The target is a MarR family winged helix-turn-helix transcriptional regulator.

Target sequence: MSQDADMNVYEQLLISLKKVHRSSVDVMKQNAQELSPGQLFLLFMIYEHGKMKMTDIAHYFGITPGAATGIADKLEKQALIERGRDANDRRMVVISLSDKGLAYVLNQKKAHVKVFESIFGQFSEEELAATVHSLNKIYHALDQYQAEHSSD

Starting binder sequence: GLPKSHRRLIRFARMYMPESSKNPKLALKFKAALSDANSIEELKKVLKEYEKKDPNLKKDFIKGLKKELKDIGDGPKAKERREFLKELIKEAEQ

Computed backbone of the complex, before any changes:
Amino acid sequence: MSQDADMNVYEQLLISLKKVHRSSVDVMKQNAQELSPGQLFLLFMIYEHGKMKMTDIAHYFGITPGAATGIADKLEKQALIERGRDANDRRMVVISLSDKGLAYVLNQKKAHVKVFESIFGQFSEEELAATVHSLNKIYHALDQYQAEHSSD
Amino acid sequence: GLPKSHRRLIRFARMYMPESSKNPKLALKFKAALSDANSIEELKKVLKEYEKKDPNLKKDFIKGLKKELKDIGDGPKAKERREFLKELIKEAEQ
């Protein structure tokens, strides 16, 4: 509180982003009882991409290919994902959601929205829309910076 | 292929698509096909193909693109990304 009043706006922004991120993760963990946070995040990533190459998973998580394979092995044992080969490069392992995995992701997304309705239901629709817009502007500035300063 | 920043815009536009309880598997295949496209021309082919299967997929994707365009800032560093989204929306609506 008093520390925030003495900081410049950029320090305040950095702190606010960290606090929101940490609190959001904690809230989402409470609603994912059967999967680790990494496993759940991977399912959401696969859902958003439609499919993912194993090498892309390792790169995105900043982990070794072996660690990525380990997470995928656990999800496959639970019948939540399927492995296949890329149509253009049959040596490339491609991961997609099974029917069970898709149903799981969709149910988790519904549950997360219900939690958000409970937490933020006292906010006006106008206030929430303005907040979403501001957060998206921040995201796009960060993403643009990364694209300009990254070789990938 | 498309620059990484352009691919990220497509990915996030897909996040605004409503979940469909009637055709969730088809929506997943659509997302995968969009991920494989390497140009606006290839994206248009995917949109045309999947529009035949479910017209809401193309409609909802364009709505997501417009949401992304609305939220990108007007600064000079965002110009290329804004121009990409404007062109893709224009081509998709033709």

All structures here are predicted, and every change in binding is computed from them rather than measured.

What happens when the starting binder takes threonine in place of Phe12, in helix 1, and methionine in place of Asp71, in helix 4?

Result: Predicted affinity increases, and this variant becomes the parent, the design on which further substitutions are made. Phe12 rests against the target's Tyr139, whereas threonine hydrogen-bonds to it. Methionine gives up the aspartate's hydrogen bonds to target His133 and Asn136 and lies along Asn136 and His140. Either substitution, or both, could account for the gain.

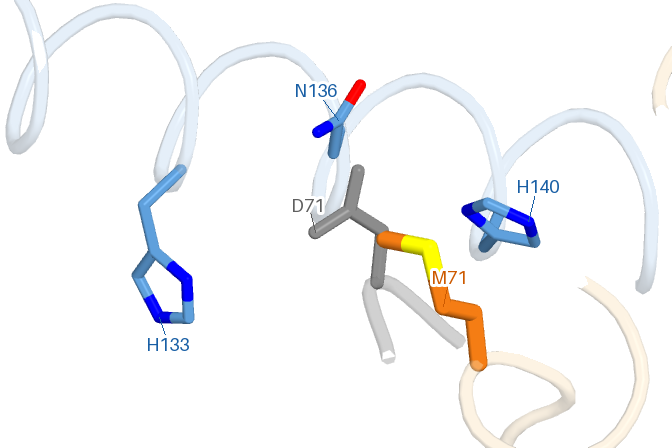
Methionine (orange) in place of Asp71 (gray), with target His133, Asn136 and His140 in blue. Each close-up shows one of several predicted models, with close polar atoms joined by dashes; some don't hold up in repeat predictions, and the text doesn't count them.

What does methionine in place of Arg14 do in helix 1?

Result: The modelled interface improves, and the substitution is kept. Arginine's hydrogen bond to the backbone of target Glu48 is lost, and methionine only grazes Glu48 and His49. The benefit may be indirect, since the binder's Met15, Tyr16 and Met71 gain contacts with target Glu48, Asn136 and His133, respectively.

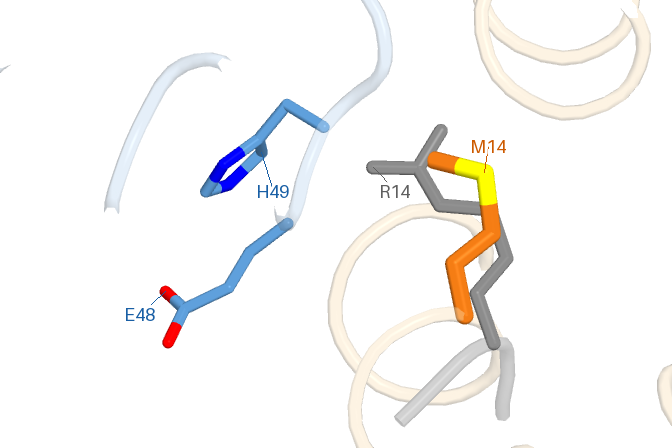
Methionine in place of Arg14, with target Glu48 and His49.

Does it matter if helix 2 carries arginine in place of Lys25?

Result: Computed binding stays about the same, and the parent keeps lysine. Arginine adds hydrogen bonds to the target backbone at Leu97 and Ser98 and touches Leu102. Both side chains form a salt bridge with target Asp99, which may be what counts here.

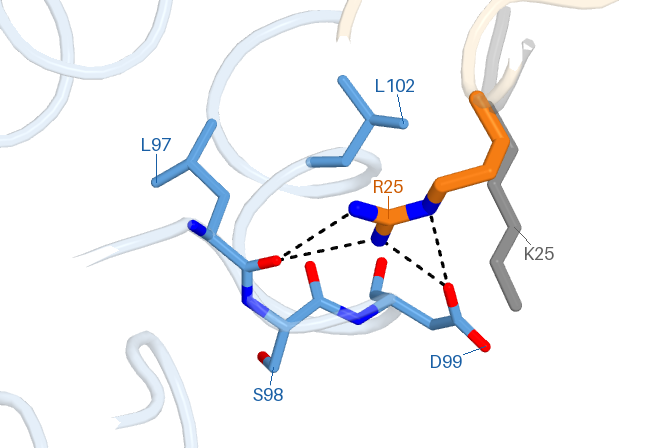
Arginine in place of Lys25, with target Leu97, Ser98, Asp99 and Leu102.

How does the binder fare with tryptophan in place of Arg11, in helix 1?

Result: It is predicted to bind more tightly, and this variant is the new parent. Old and new side chains both lie against target His49, so the gain involves no new partner. A broad, rigid indole plausibly covers the histidine better than a flexible, charged arginine does.

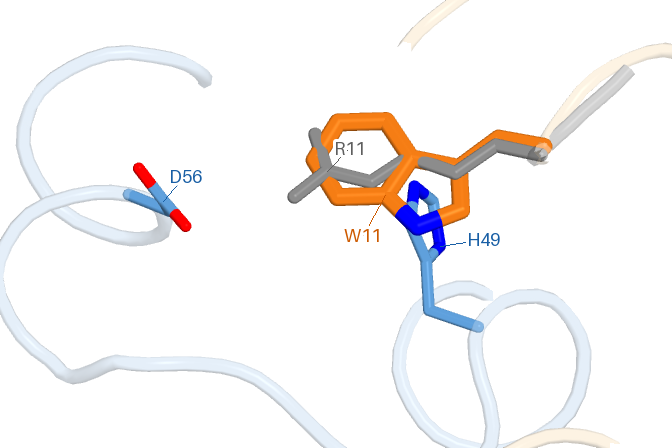
Tryptophan in place of Arg11, with target His49 and Asp56.

What about phenylalanine in place of Arg8, a turn earlier in that helix?

Result: Predicted affinity decreases sharply, so Arg8 stays. The ring meets target Tyr139 but cannot replace arginine's salt bridge to Asp143, and the binder's Thr12 loses its hydrogen bond to Tyr139. This patch seems to value charge pairing above added nonpolar surface.

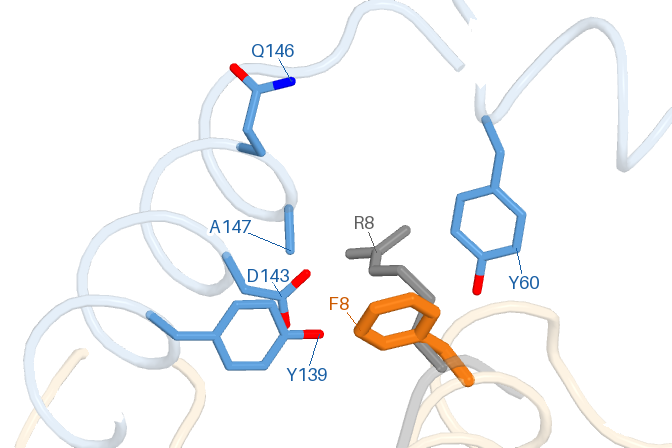
Phenylalanine in place of Arg8, with target residues including Tyr139 and Asp143.

How does phenylalanine in place of Trp11 compare with the parent?

Result: Computed binding goes down, and tryptophan is retained. The smaller ring still touches target His49 and also reaches Glu48, but the binder's Met15 loses Glu48, and its Tyr16 loses target Asn136 and His140. Being aromatic is apparently not enough; tryptophan's size or shape may help seat the helix.

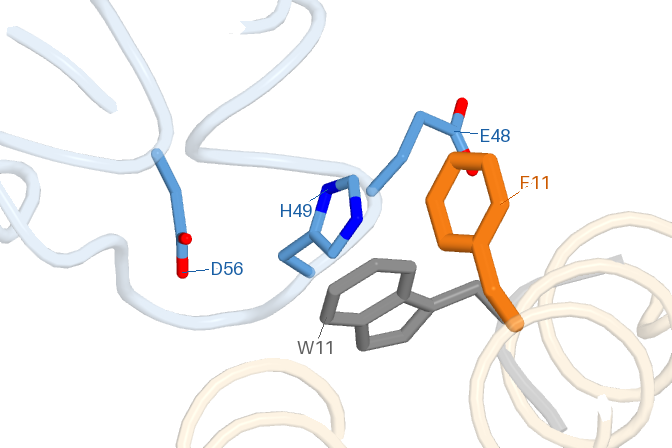
Phenylalanine in place of Trp11, with target Glu48, His49 and Asp56.

What follows from phenylalanine in place of Pro24, in helix 2?

Result: The modelled interface deteriorates badly, and the parent stands. Either residue contacts target Leu106, so the local contacts do little to explain the drop. Farther off, the binder's Thr12 and Tyr16 lose contacts. Perhaps the bulky ring shifts the binder, or proline's rigid backbone helps shape this part of the helix.

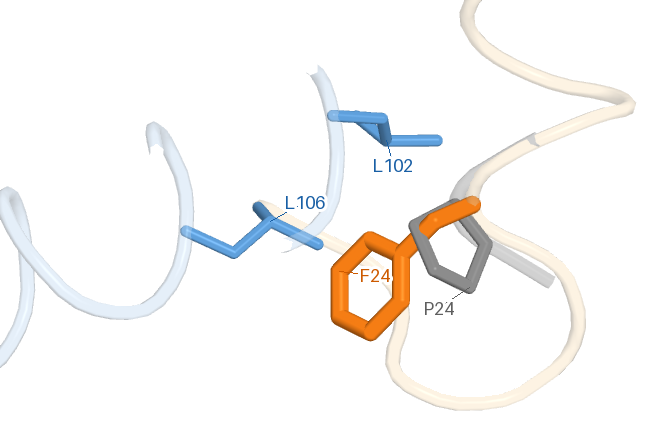
Phenylalanine in place of Pro24, with target Leu102 and Leu106.

Now that the parent carries Trp11, what does arginine in place of Lys25 do?

Result: Predicted affinity is essentially unchanged, and lysine again remains. Both residues pair with target Asp99 and lean on Leu102. Arginine's extra hydrogen bond to the Leu97 backbone brings no evident benefit, suggesting that either long, positive side chain serves.

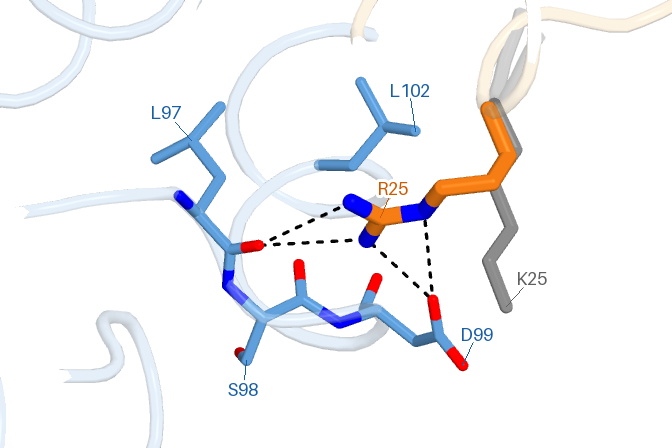
Arginine in place of Lys25, beside target Leu97, Ser98, Asp99 and Leu102.

What if a variant combines arginine in place of Trp11 with arginine in place of Leu28, in helix 2?

Result: The predicted effect is strongly negative, and neither is kept. Leu28 nestles among target Tyr47, Gly50, Leu97 and Leu102. Arginine there keeps Leu102 but trades the rest of that packing for a salt bridge to Asp99 and backbone hydrogen bonds to Leu97 and Ser98. The binder's Arg11 touches and hydrogen-bonds to target His49. Losing leucine's nonpolar fit probably hurts, but the variant also undoes the earlier gain at position 11, so the costs cannot be separated.

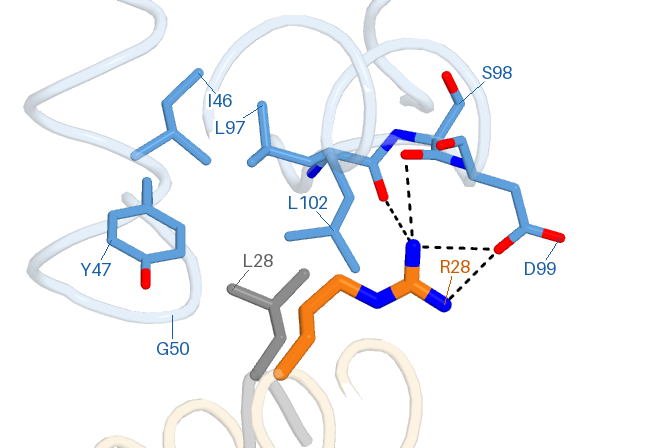
Arginine in place of Leu28, with target residues including Tyr47, Gly50, Leu97, Asp99 and Leu102.

How does helix 2 take to isoleucine in place of Lys31?

Result: Computed binding goes down steeply, and the variant is dropped. Lys31 only skims target residues Tyr47 to Gly50, and the variant cannot be placed reliably on the target, so contacts offer no explanation. Swapping a charged residue for a nonpolar, beta-branched one might disturb the helix, though that is conjecture.

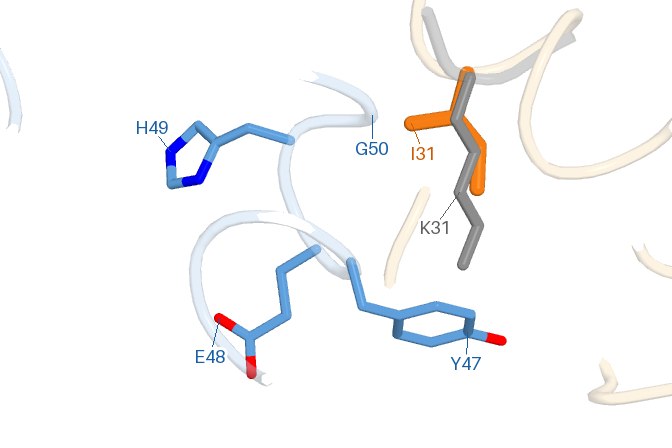
Isoleucine in place of Lys31, with target Tyr47, Glu48, His49 and Gly50.

Over in helix 5, what is the effect of leucine in place of Arg81?

Result: The variant is predicted to bind more weakly and is set aside. Arginine stretches along target Asp143, Gln144 and Ala147, making a salt bridge to the aspartate and a hydrogen bond to the glutamine. Leucine scarcely reaches Gln144, and probably lacks both the length and the charge this site favors.

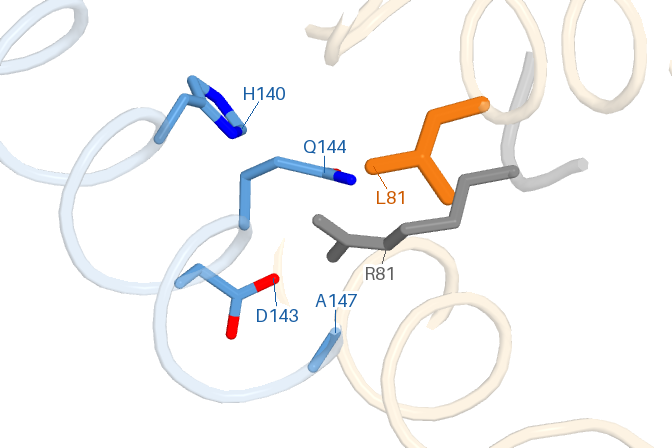
Leucine in place of Arg81, with target His140, Asp143, Gln144 and Ala147.

And phenylalanine in place of Arg81, together with aspartate in place of Ser5 in helix 1?

Result: Predicted affinity decreases, leaving the parent unchanged. Phenylalanine rests on target Gln144 but supplies neither the salt bridge nor the hydrogen bond. Aspartate, like serine, only brushes target Ala147. The leucine variant makes the loss of Arg81 a likely cause, although Asp5 may contribute.

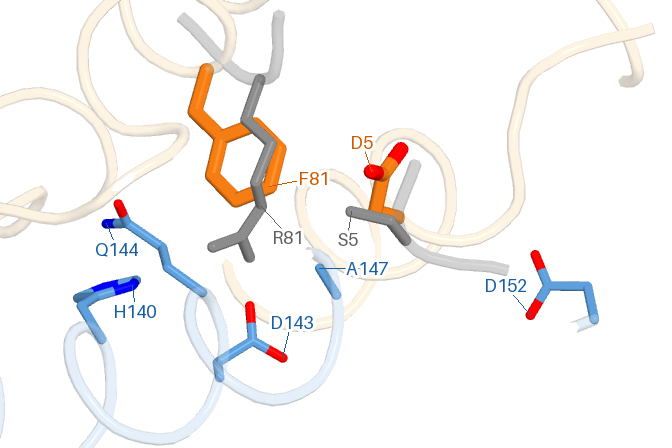
Phenylalanine in place of Arg81 and aspartate in place of Ser5, with target residues including Asp143, Gln144, Ala147 and Asp152.

What comes of aspartate in place of Met71, restoring the starting residue?

Result: The modelled interface deteriorates, so methionine stays. It spans target His133, Asn136, Lys137 and His140, whereas aspartate hydrogen-bonds to Asn136 and touches only that residue and His140. This variant isolates position 71 and suggests that broad coverage of the target helix outweighs a local hydrogen bond.

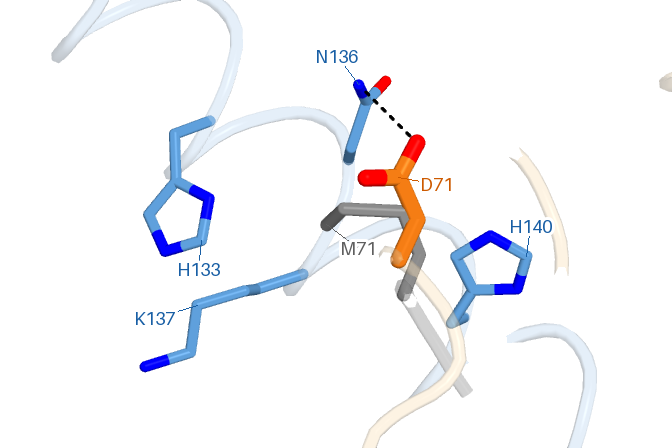
Aspartate in place of Met71, with target His133, Asn136, Lys137 and His140.

Also in helix 4, how does leucine in place of Glu68 perform?

Result: The predicted effect is negative, and glutamate is retained. Glu68 sits against target His140, which leucine hardly reaches, and the binder's Thr12 also loses its hold on target Tyr139. A polar side chain with more reach may suit the histidine better.

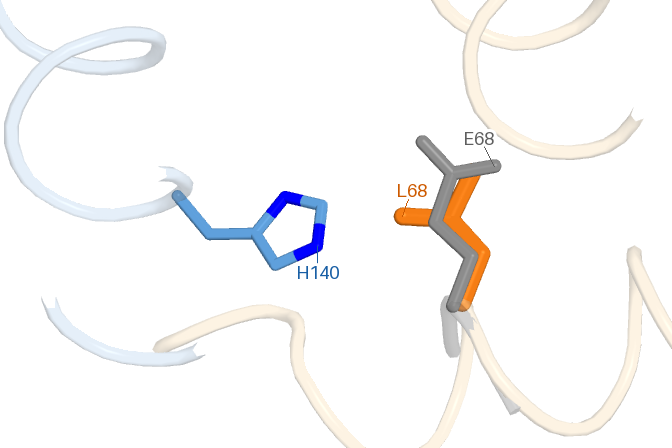
Leucine in place of Glu68, with target His140.

Back in helix 1, what does arginine in place of Ser5 bring?

Result: Computed binding goes down, and serine remains. Serine makes only glancing contact with target Ala147, while arginine forms a salt bridge with Asp152. That pairing, at the target's chain end, may be worth less than the packing lost between binder Thr12 and target Tyr139 and between binder Tyr16 and target Asn136.

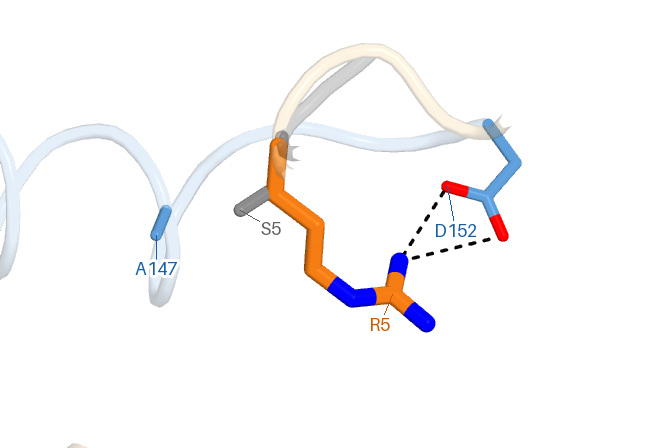
Arginine in place of Ser5, with target Ala147 and Asp152.

What happens with isoleucine in place of Ala32, in helix 2, plus proline in place of Ala78, in a loop?

Result: This variant is predicted to bind more weakly, and neither substitution is carried forward. Isoleucine meets target Gly50 and Lys51 as alanine does, and position 78 stays at the fringe of target Gln144. Their neighbors change, however: binder Leu28 loses target Tyr47 and Leu97, and binder Arg81 loses its packing against Gln144. Added bulk, a stiffened loop or both could be responsible.

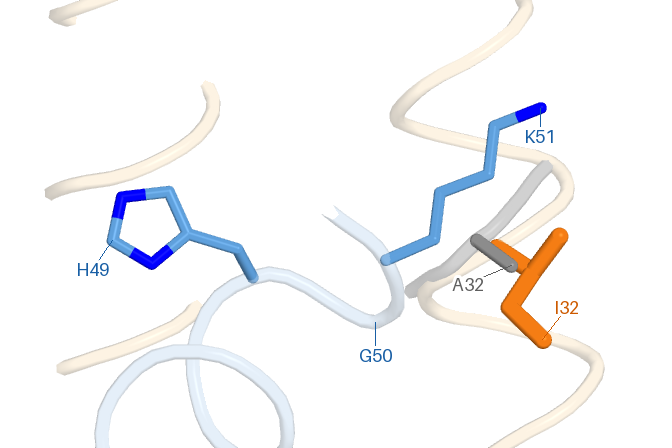
Isoleucine in place of Ala32, with target His49, Gly50 and Lys51.

What does lysine in place of Ile72 do in helix 4?

Result: Predicted affinity decreases, and the parent keeps isoleucine. Ile72 is only marginally in touch with target His140, and lysine finds no lasting partner. The binder's Thr12, Tyr16 and Met71 each lose some packing, so isoleucine may act indirectly, by supporting the binder's own fold.

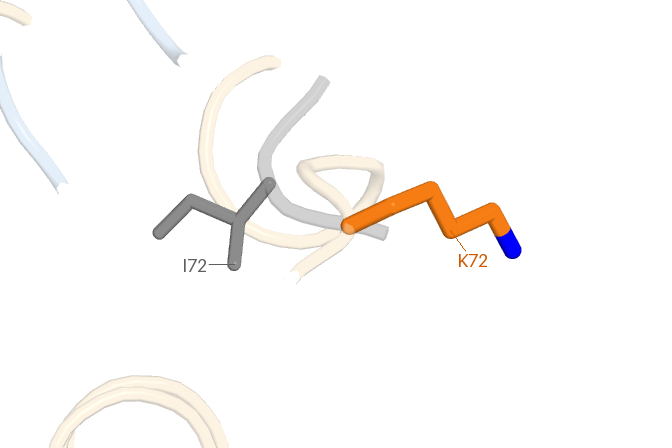
Lysine in place of Ile72, with the old binder laid onto the new pose and no target residue near enough to draw.

The best design overall carries threonine in place of Phe12, methionine in place of Asp71, methionine in place of Arg14 and tryptophan in place of Arg11. It is predicted to bind far more tightly than the starting binder, and its interface is modelled with confidence.

Final binder sequence: GLPKSHRRLIWTAMMYMPESSKNPKLALKFKAALSDANSIEELKKVLKEYEKKDPNLKKDFIKGLKKELKMIGDGPKAKERREFLKELIKEAEQ

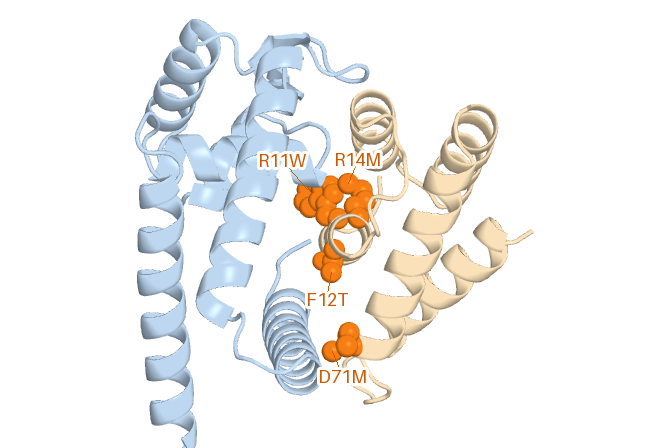
The final complex, with the target pale blue, the binder pale orange and the side chains that differ from the start as orange spheres.

So what does this target want from a binder? Along the target helix from His133 to Glu148, the predictions favor arginines at binder positions 8 and 81 to pair with Asp143, a long methionine at 71 to cover the helix face, and glutamate at 68 beside His140. The binder's Thr12 and Tyr16 hydrogen-bond to this same helix, and their contacts fray in many variants with weaker predicted binding, though neither position is tested alone.

Around target residues Tyr47 to Lys51 and Leu97 to Leu106, the predictions favor tryptophan at binder position 11, methionine over arginine at 14, and either lysine or arginine at 25. They also favor keeping the binder's Pro24 and, on the less direct evidence of paired substitutions, its nonpolar Leu28 and small Ala32.

They disfavor trading the salt bridges to target Asp143 for hydrophobic groups, putting a bulky ring at binder position 24, and assuming that an added polar contact must help. Nor is a residue free to change just because it hardly meets the target: the substitutions at the binder's Ser5, Lys31 and Ile72 all come with lower predicted affinity.